The target is peptide deformylase from Bacillota.

Target sequence: MAIRYIRKIGDPVLRKKAKPVTEINSHIITILEDMAETMYLNDGVGLAANQVGILRRLVVIDVGEGLLELINPEIVYEEGEQIGPEGCLSIPGVFGEVKRPQKVKVRYLDREGNVKEIVGEDLLARALCHEIDHLEGVLFVDKVIRFLDKEELEGVKEV
Starting binder: MEEELRKLARRFRVKDPDKFIRSFRERMERLKRTGPPKYMKMTDKEYVEAAERFLRRIKNGQF

Here is the predicted structure of the unmutated complex.
Amino acid sequence: MAIRYIRKIGDPVLRKKAKPVTEINSHIITILEDMAETMYLNDGVGLAANQVGILRRLVVIDVGEGLLELINPEIVYEEGEQIGPEGCLSIPGVFGEVKRPQKVKVRYLDREGNVKEIVGEDLLARALCHEIDHLEGVLFVDKVIRFLDKEELEGVKEV
Amino acid sequence: MEEELRKLARRFRVKDPDKFIRSFRERMERLKRTGPPKYMKMTDKEYVEAAERFLRRIKNGQF
């Protein structure tokens, strides 16, 4: 177990492009496990390797449907649009509305090297796009159409 | 406690409450094994509050 330091906005690593994983070895598996532990301990629902200072194309996500580990993820299909709130563990205290596809299909490798595809809709589509952007050095604040204050964010969840 | 988690899942309009509850329990088991000691001895109230916090982060896109 190793908790990793979550890099914050201003750190140059967040703007670098992550390199593909060419071999899934024990080092890669350890990074995935450390990323998941780091994400969970920080009450996160997604994390990209760039956010822990590792420039490999690795993503972990859990939007309440179990841990998803993505190696070399690629969006191969997009459909529709949605506007919704986003925040980032690397940009604490900042929230904003971002436009994303309503549905995406992502092709990736699992930890065993099997090619997988997942179709994400709504919140999962948003999470997938957000984390894959990190691998390109793109932060959600680059795409915010309207910043939200804390009161607006809290009111959104009350129905 | 499971009943409280189901009520919480319904309030947040979780599509598949059973899947969410399983996923959240796995998350908490990981934290018990590798996280700070506080995760080893949680009251039912603290457990449900942790689930609510997680659901709020998901809904608010706090990735």

Every structure and every verdict on binding below is computed, by scoring interfaces that a model generated; nothing was measured.

Is the binder carrying G61D and F63H a better binder than the reference, which for now is the starting binder? No, it is predicted to be a much poorer one. Both residues sit in the loop at the binder's C-terminal end. In the reference, G61 shares a backbone hydrogen bond with the target's G87, and F63 packs on the target's V45, E86, R126, A127 and H130. The candidate gets no pose worth trusting, so its new contacts can't be read. Histidine's greater polarity may suit that largely nonpolar contact less well. The reference stays.

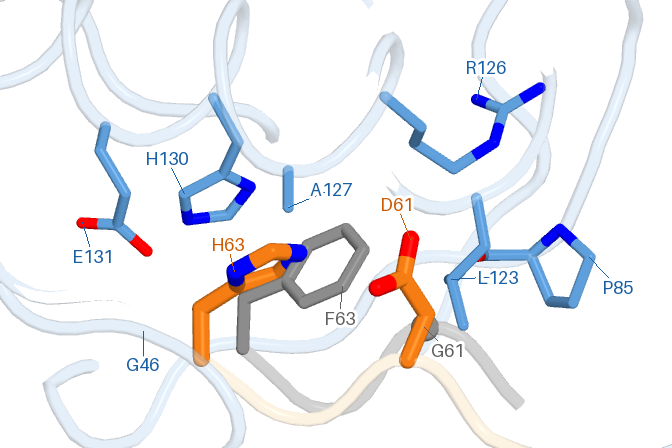
F63H and G61D in close-up, with old side chains gray, new ones orange, and the target's G46, P85, L123, R126, A127, H130 and E131 blue. In every panel, a dashed line is a polar contact in that particular model; a bond that most other predictions lack is treated as absent in the text.

Does the candidate with R27A, L31F, R57N and Q62E outperform the reference at binding? No, the prediction is that it underperforms badly. On helix 2, R27 hydrogen-bonds to the backbone of the target's Y40 and G44, and L31 packs on the target's Y40 and L41. On helix 3, R57 reaches the target's D43, while Q62, in the end loop, packs on the target's F95. The modelled pose is again unreliable. Losing two positive charges near D43 may contribute, but four mutations came together. The reference is unchanged.

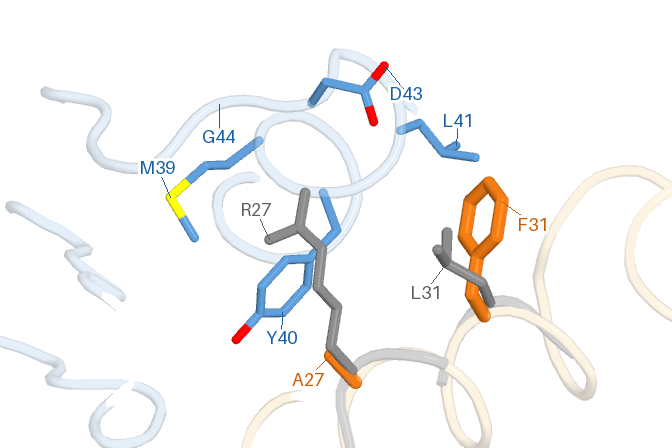
L31F and R27A, laid onto the earlier design's pose, with the target's M39, Y40, L41, D43 and G44.

Is the candidate with R53W, R57A, K59P and F63L predicted to be the better binder? No, it is predicted to be much worse. Three of the mutations fall on helix 3: R53 forms a salt bridge with the target's D43, R57 hydrogen-bonds to D43's backbone, and K59 only grazes the target. F63 is the end-loop anchor met earlier. No dependable pose emerges. Proline tends to break helices, so K59P is a plausible culprit, though not an isolated one. The reference holds.

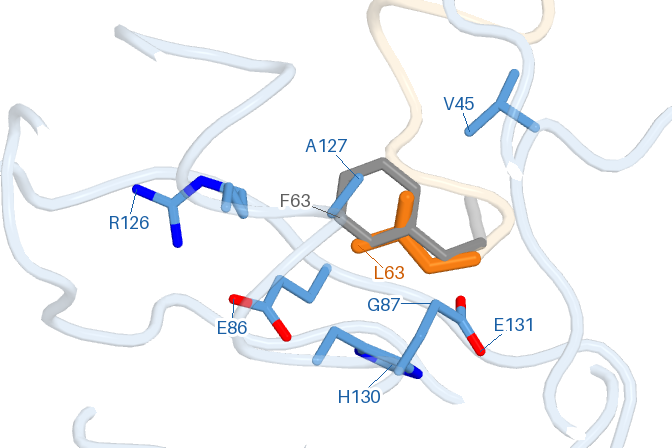
F63L in close-up, with the target's V45, E86, G87, R126, A127, H130 and E131.

Say what R57A and Q62M together do to the interaction with the target. They are predicted to tighten it. On helix 3, A57 gives up R57's hydrogen bond to the target's D43 and merely brushes D43 and V45. In the end loop, M62 keeps the packing on the target's F95, adds G87, C88 and L89, and gains a backbone hydrogen bond with V45. The longer nonpolar side chain probably suits this patch. Both mutations carry forward into the new reference.

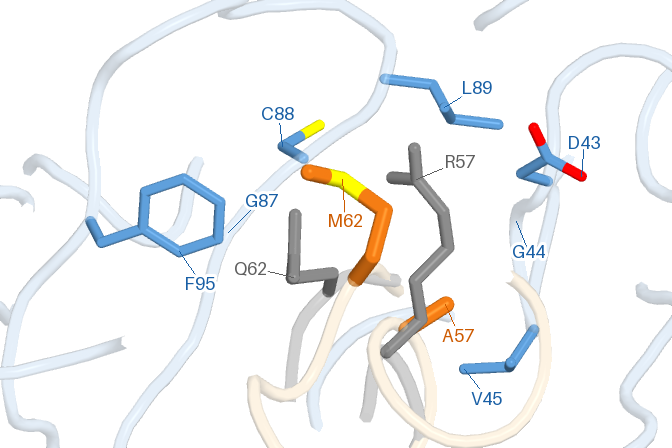
Q62M and R57A in close-up, with the target's D43, G44, V45, G87, C88, L89 and F95.

Is the version with F20Y, R30Y, F54T and A57D a better binder than the reference? No, it is expected to be a far poorer one. On helix 2, Y20 still only touches the target's G64, and Y30 adds E37 to R30's packing on Y40. On helix 3, T54 loses F54's packing on the target's V45, D62 and G64, while D57 stays beside D43. That puts two negative charges near each other, a likely handicap. None of the four is kept.

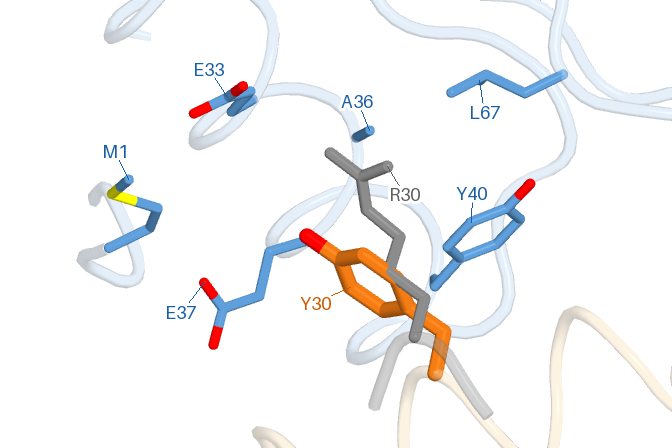
R30Y in close-up, with the target's M1, E33, A36, E37, Y40 and L67.

Does the candidate with F12Y and P36F outperform the reference? Yes, it is predicted to outperform it. F12, on helix 1, has no steady target contact, and Y12 just grazes the target's K157. P36, in the loop after helix 2, packs on the target's L41; F36 keeps that and adds I3. The larger nonpolar ring may account for some of the gain, though the two mutations weren't separated. Both join the reference.

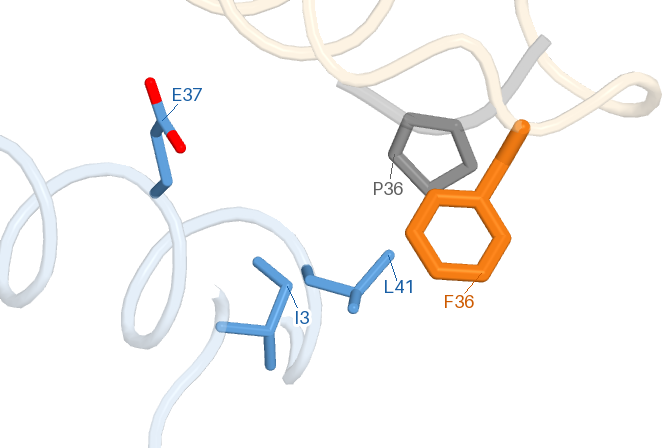
P36F in close-up, with the target's I3, E37 and L41.

Is the candidate with K19Y and F63W predicted to be the better binder? No, it is predicted to be much worse. On helix 2, Y19 still packs on the target's E65 and adds a hydrogen bond to its backbone. At the end loop, W63 keeps most of F63's neighbors but leaves the target's L123. Nearby, the binder's S23 loses its contacts with the target's D62, G64 and E65. Replacing K19 also removes a positive charge beside E65, which may hurt. The reference stays.

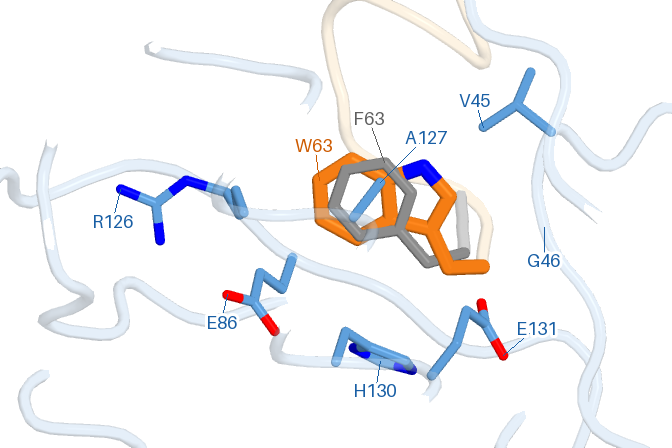
F63W in close-up, with the target's V45, G46, E86, R126, A127, H130 and E131.

Say what S23N and I58W do to the interaction. They are predicted to loosen it greatly. On helix 2, N23 keeps S23's hydrogen bonds to the target's D62 and G66 backbone but no longer packs on E65. On helix 3, W58 still packs on the target's V63 and L123, and even adds a hydrogen bond to V63's backbone. These contacts don't explain so large a drop. Neither mutation is adopted.

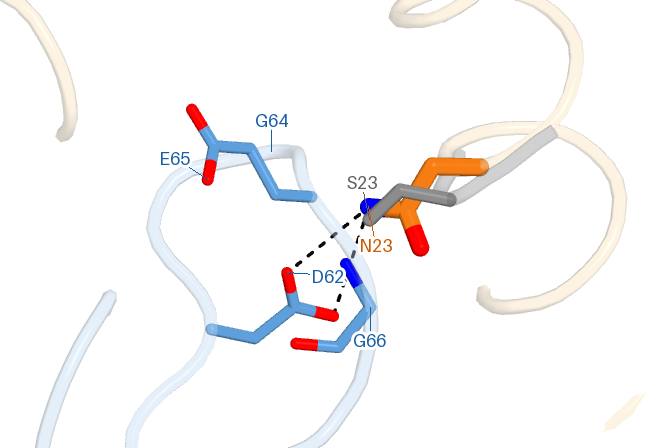
S23N in close-up, with the target's D62, G64, E65 and G66.

Is the version with L31N and F63L a better binder than the reference? No, by prediction it is a far poorer one. L31, on helix 2, packs on the target's Y40 and L41; F63 fills the end-loop site around V45, L123, A127 and H130. The model can't place this candidate reliably. Asparagine puts a polar group where leucine offered a nonpolar one, a reasonable suspect, but F63L changed too. The reference remains.

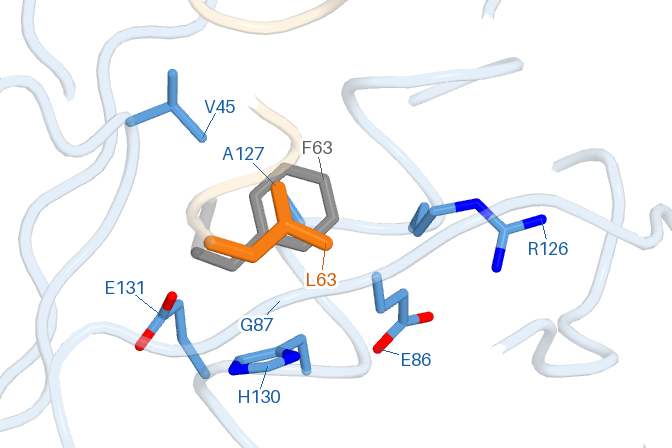
F63L in close-up, with the target's V45, E86, G87, R126, A127, H130 and E131.

Does the candidate with T34Y and R56V outperform the reference? No, it is predicted to underperform. Near the end of helix 2, T34 packs on the target's E37; Y34 adds M1, A2 and I3, with hydrogen bonds to the backbone of A2 and I3. On helix 3, R56 has no steady contact, and V56 only skims the target's E154 and G155. The interface looks richer, so the contacts leave the result unexplained. The reference is unchanged.

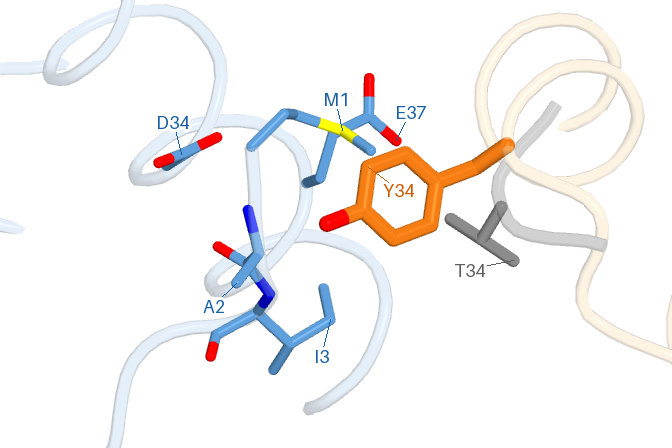
T34Y in close-up, with the target's M1, A2, I3, D34 and E37.

Is the candidate with Y12F, R30Q, F54L and F63Y predicted to be the better binder? No, it is predicted to be much worse. F12 loses its light touch on the target's K157. Q30, on helix 2, keeps the target's Y40 but drops A36. On helix 3, L54 barely meets V45, where F54 packed on V45 and G64. Y63 keeps most of F63's contacts but not L123. Less nonpolar contact overall is a plausible reason. The reference holds.

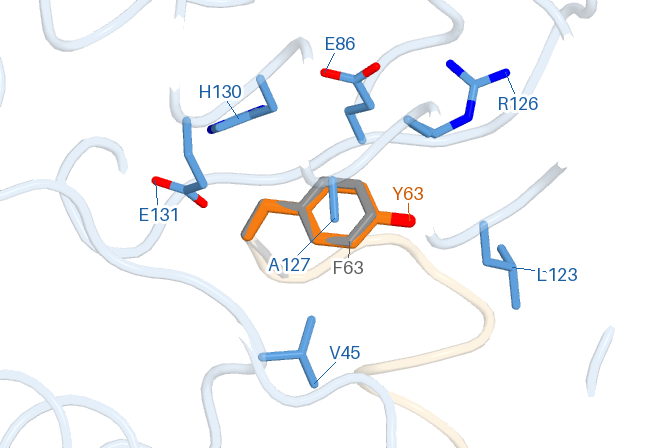
F63Y in close-up, with the target's V45, E86, L123, R126, A127, H130 and E131.

Say what R11K, L31W, A57K and I58M do to the interaction. They are predicted to loosen it greatly. K11, on helix 1, loses a faint touch on the target's K157. W31 keeps L31's packing on the target's Y40 and L41 and adds a hydrogen bond to E37. On helix 3, K57 packs on D43, and M58 gains V45 and G64. The binder's S23, however, loses its contacts with the target's D62, G64 and G66, perhaps part of the cost. All four are dropped.

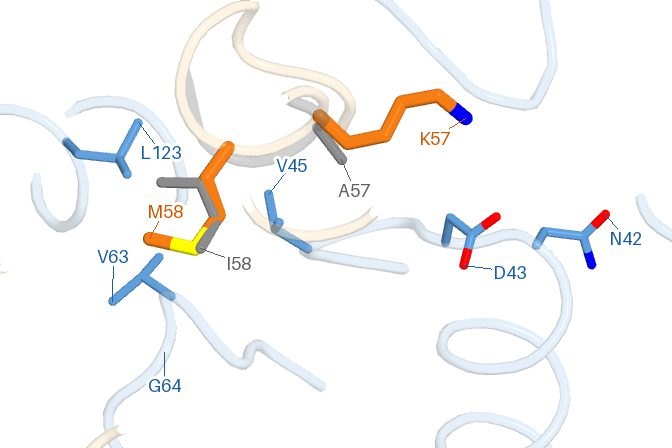
I58M and A57K in close-up, with the target's N42, D43, V45, V63, G64 and L123.

Is the version with A57W and F63V a better binder than the reference? No, it is predicted to be a much poorer one. On helix 3, W57 packs on the target's D43 and hydrogen-bonds to its backbone. In the end loop, V63 loses F63's packing on the target's E86, L123 and R126, and G61's backbone bond with G87 disappears. Valine's smaller side chain probably fills this site less well. The reference stays.

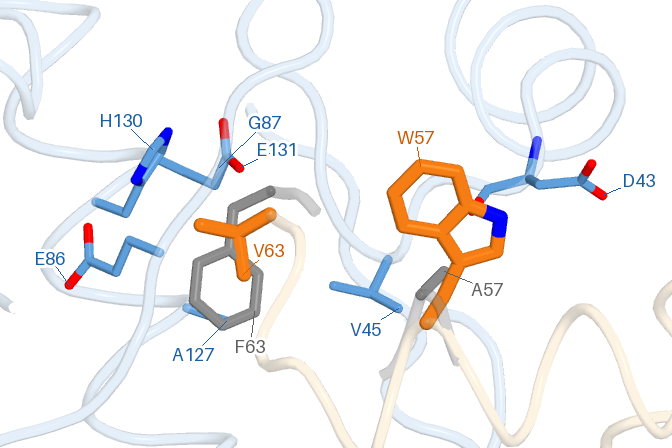
F63V and A57W in close-up, with the target's D43, V45, E86, G87, A127, H130 and E131.

Does the candidate with S23E, R53K, I58L and M62Q outperform the reference? No, it is expected to underperform. E23, on helix 2, loses S23's hydrogen bond to the target's D62. On helix 3, K53 keeps the salt bridge with D43, and L58 adds V45 to V63 and L123. Q62 loses M62's packing on G87 and C88. Glutamate adds negative charge near the target's D62 and E65, a likely drawback. Nothing carries forward.

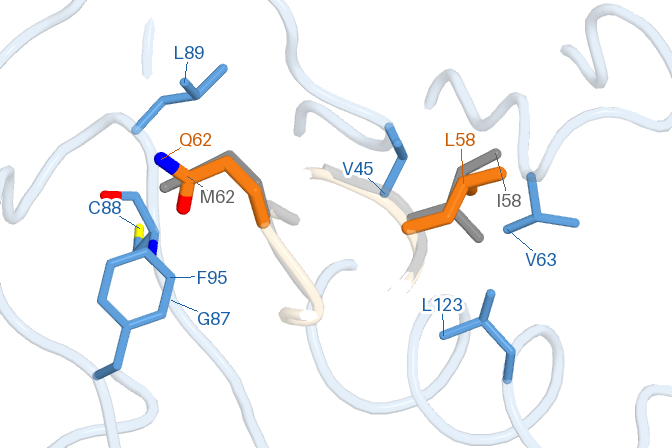
M62Q and I58L in close-up, with the target's V45, V63, G87, C88, L89, F95 and L123.

Is the candidate with K19R, F36N, I58M and F63L predicted to be the better binder? Yes, it is predicted to be better. R19 still packs on the target's E65, and N36 gives up I3 and only brushes L41. On helix 3, M58 adds G64 to V63 and L123. L63 keeps nearly all of F63's contacts, losing only L123. Methionine's flexible nonpolar chain may help, but the four arrived together. All become part of the reference.

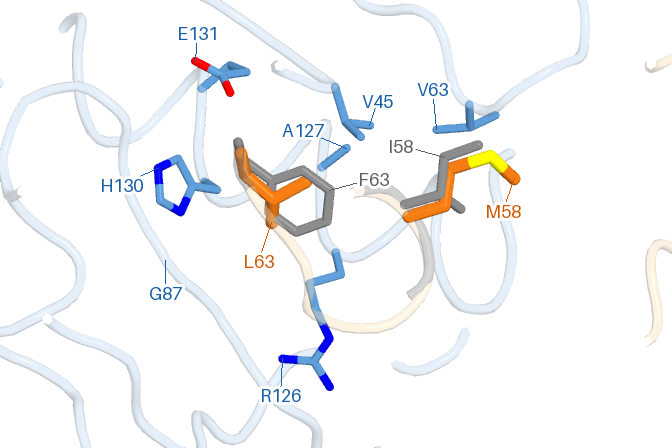
F63L and I58M in close-up, with the target's V45, V63, G87, R126, A127, H130 and E131.

Say what S23A, R27M, R30Y and F54K do to the interaction. They are predicted to tighten it. On helix 2, A23 loses a hydrogen bond but packs on the target's G64 and E65; M27 gives up a salt bridge with D43 yet keeps Y40. Y30 adds M1, A36 and E37 to Y40, plus a hydrogen bond to E33's backbone. On helix 3, K54 forms a salt bridge with D62, a sensible pairing of opposite charges. All four carry forward.

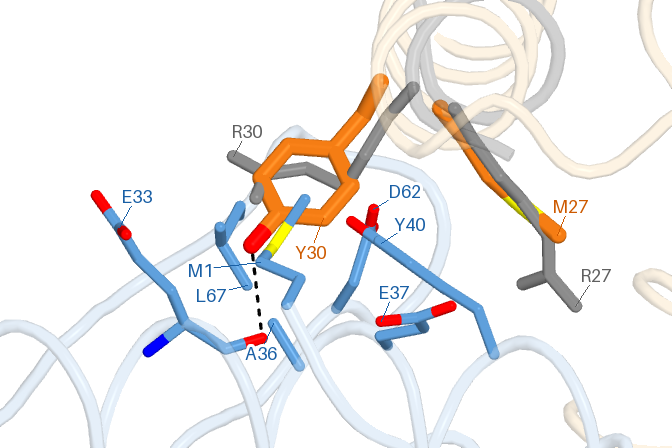
R30Y and R27M in close-up, with the target's M1, E33, A36, E37, Y40, D62 and L67.

Is the version with L31D, K54R, N60M and L63F a better binder than the reference? No, it is predicted to be a far poorer one. On helix 2, D31 abandons the target's Y40 and L41 and sits near E37, where like charges should repel. On helix 3, R54 loses K54's salt bridge with D62, while M60 still packs on F95. F63 regains V45 and L123, evidently not enough to compensate. The reference stays.

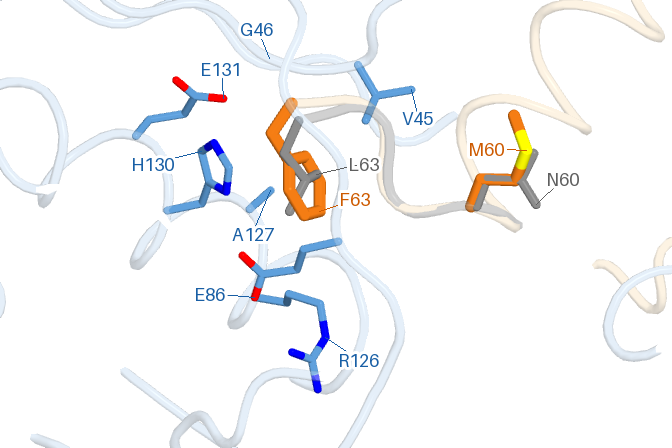
L63F and N60M in close-up, with the target's V45, G46, E86, R126, A127, H130 and E131.

Does the candidate with A57H and M62I outperform the reference? No, the prediction is that it underperforms. On helix 3, H57 packs on the target's D43 and hydrogen-bonds to its backbone. In the end loop, I62 keeps L89 and F95 but loses G44, G87 and C88, perhaps because it is shorter than methionine. The binder's K54 also loses its salt bridge with D62. Neither mutation is kept.

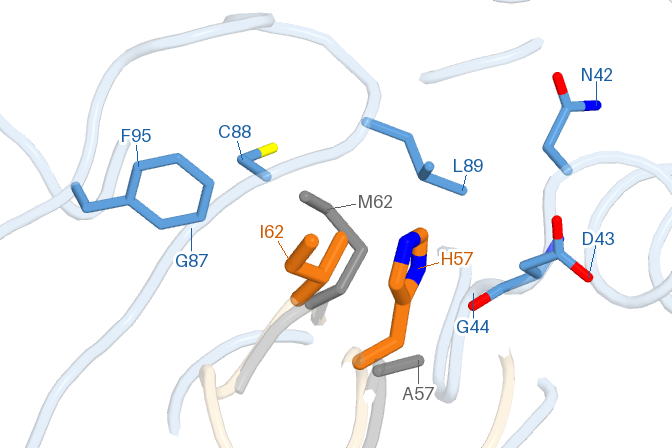
M62I and A57H in close-up, with the target's N42, D43, G44, G87, C88, L89 and F95.

The best design overall is therefore the reference that took in S23A, R27M, R30Y and F54K, predicted to bind far better than the starting binder.

Final binder: MEEELRKLARRYRVKDPDRFIRAFREMMEYLKRTGNPKYMKMTDKEYVEAAERKLRAMKNGML

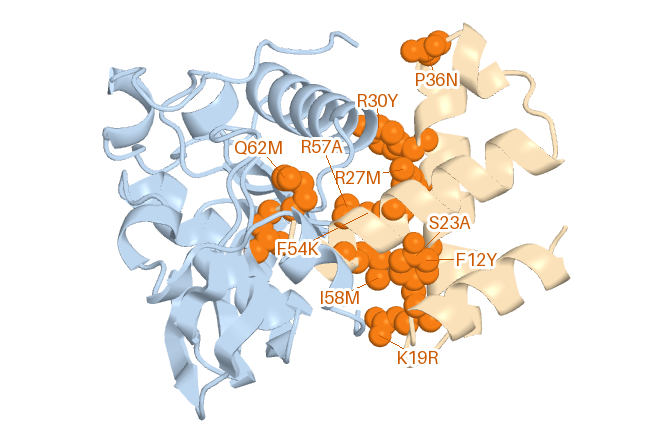
The whole final complex, with the target pale blue, the binder pale orange, and side chains that differ from the start as orange spheres.

What does this target want from a binder? The predictions favor a nonpolar end loop: methionine at 62, and leucine or phenylalanine at 63, beside the target's V45, E86, A127 and H130. They favor keeping L31 against Y40 and L41, since every replacement tried there came in a losing candidate. Y30 and M27 also serve the Y40 side, though Y30 appeared in a losing set as well as a winning one. On helix 3, the favored picks are M58 near V63 and L123, small A57 beside D43, and positive R53 and K54 facing D43 and D62. On helix 2, a positive residue at 19 suits E65. Best avoided are acidic side chains near D43, E37, D62 and E65, and proline within helix 3. Because mutations were always tried in groups, these are leanings, not proofs, and extra contacts alone did not guarantee a better prediction.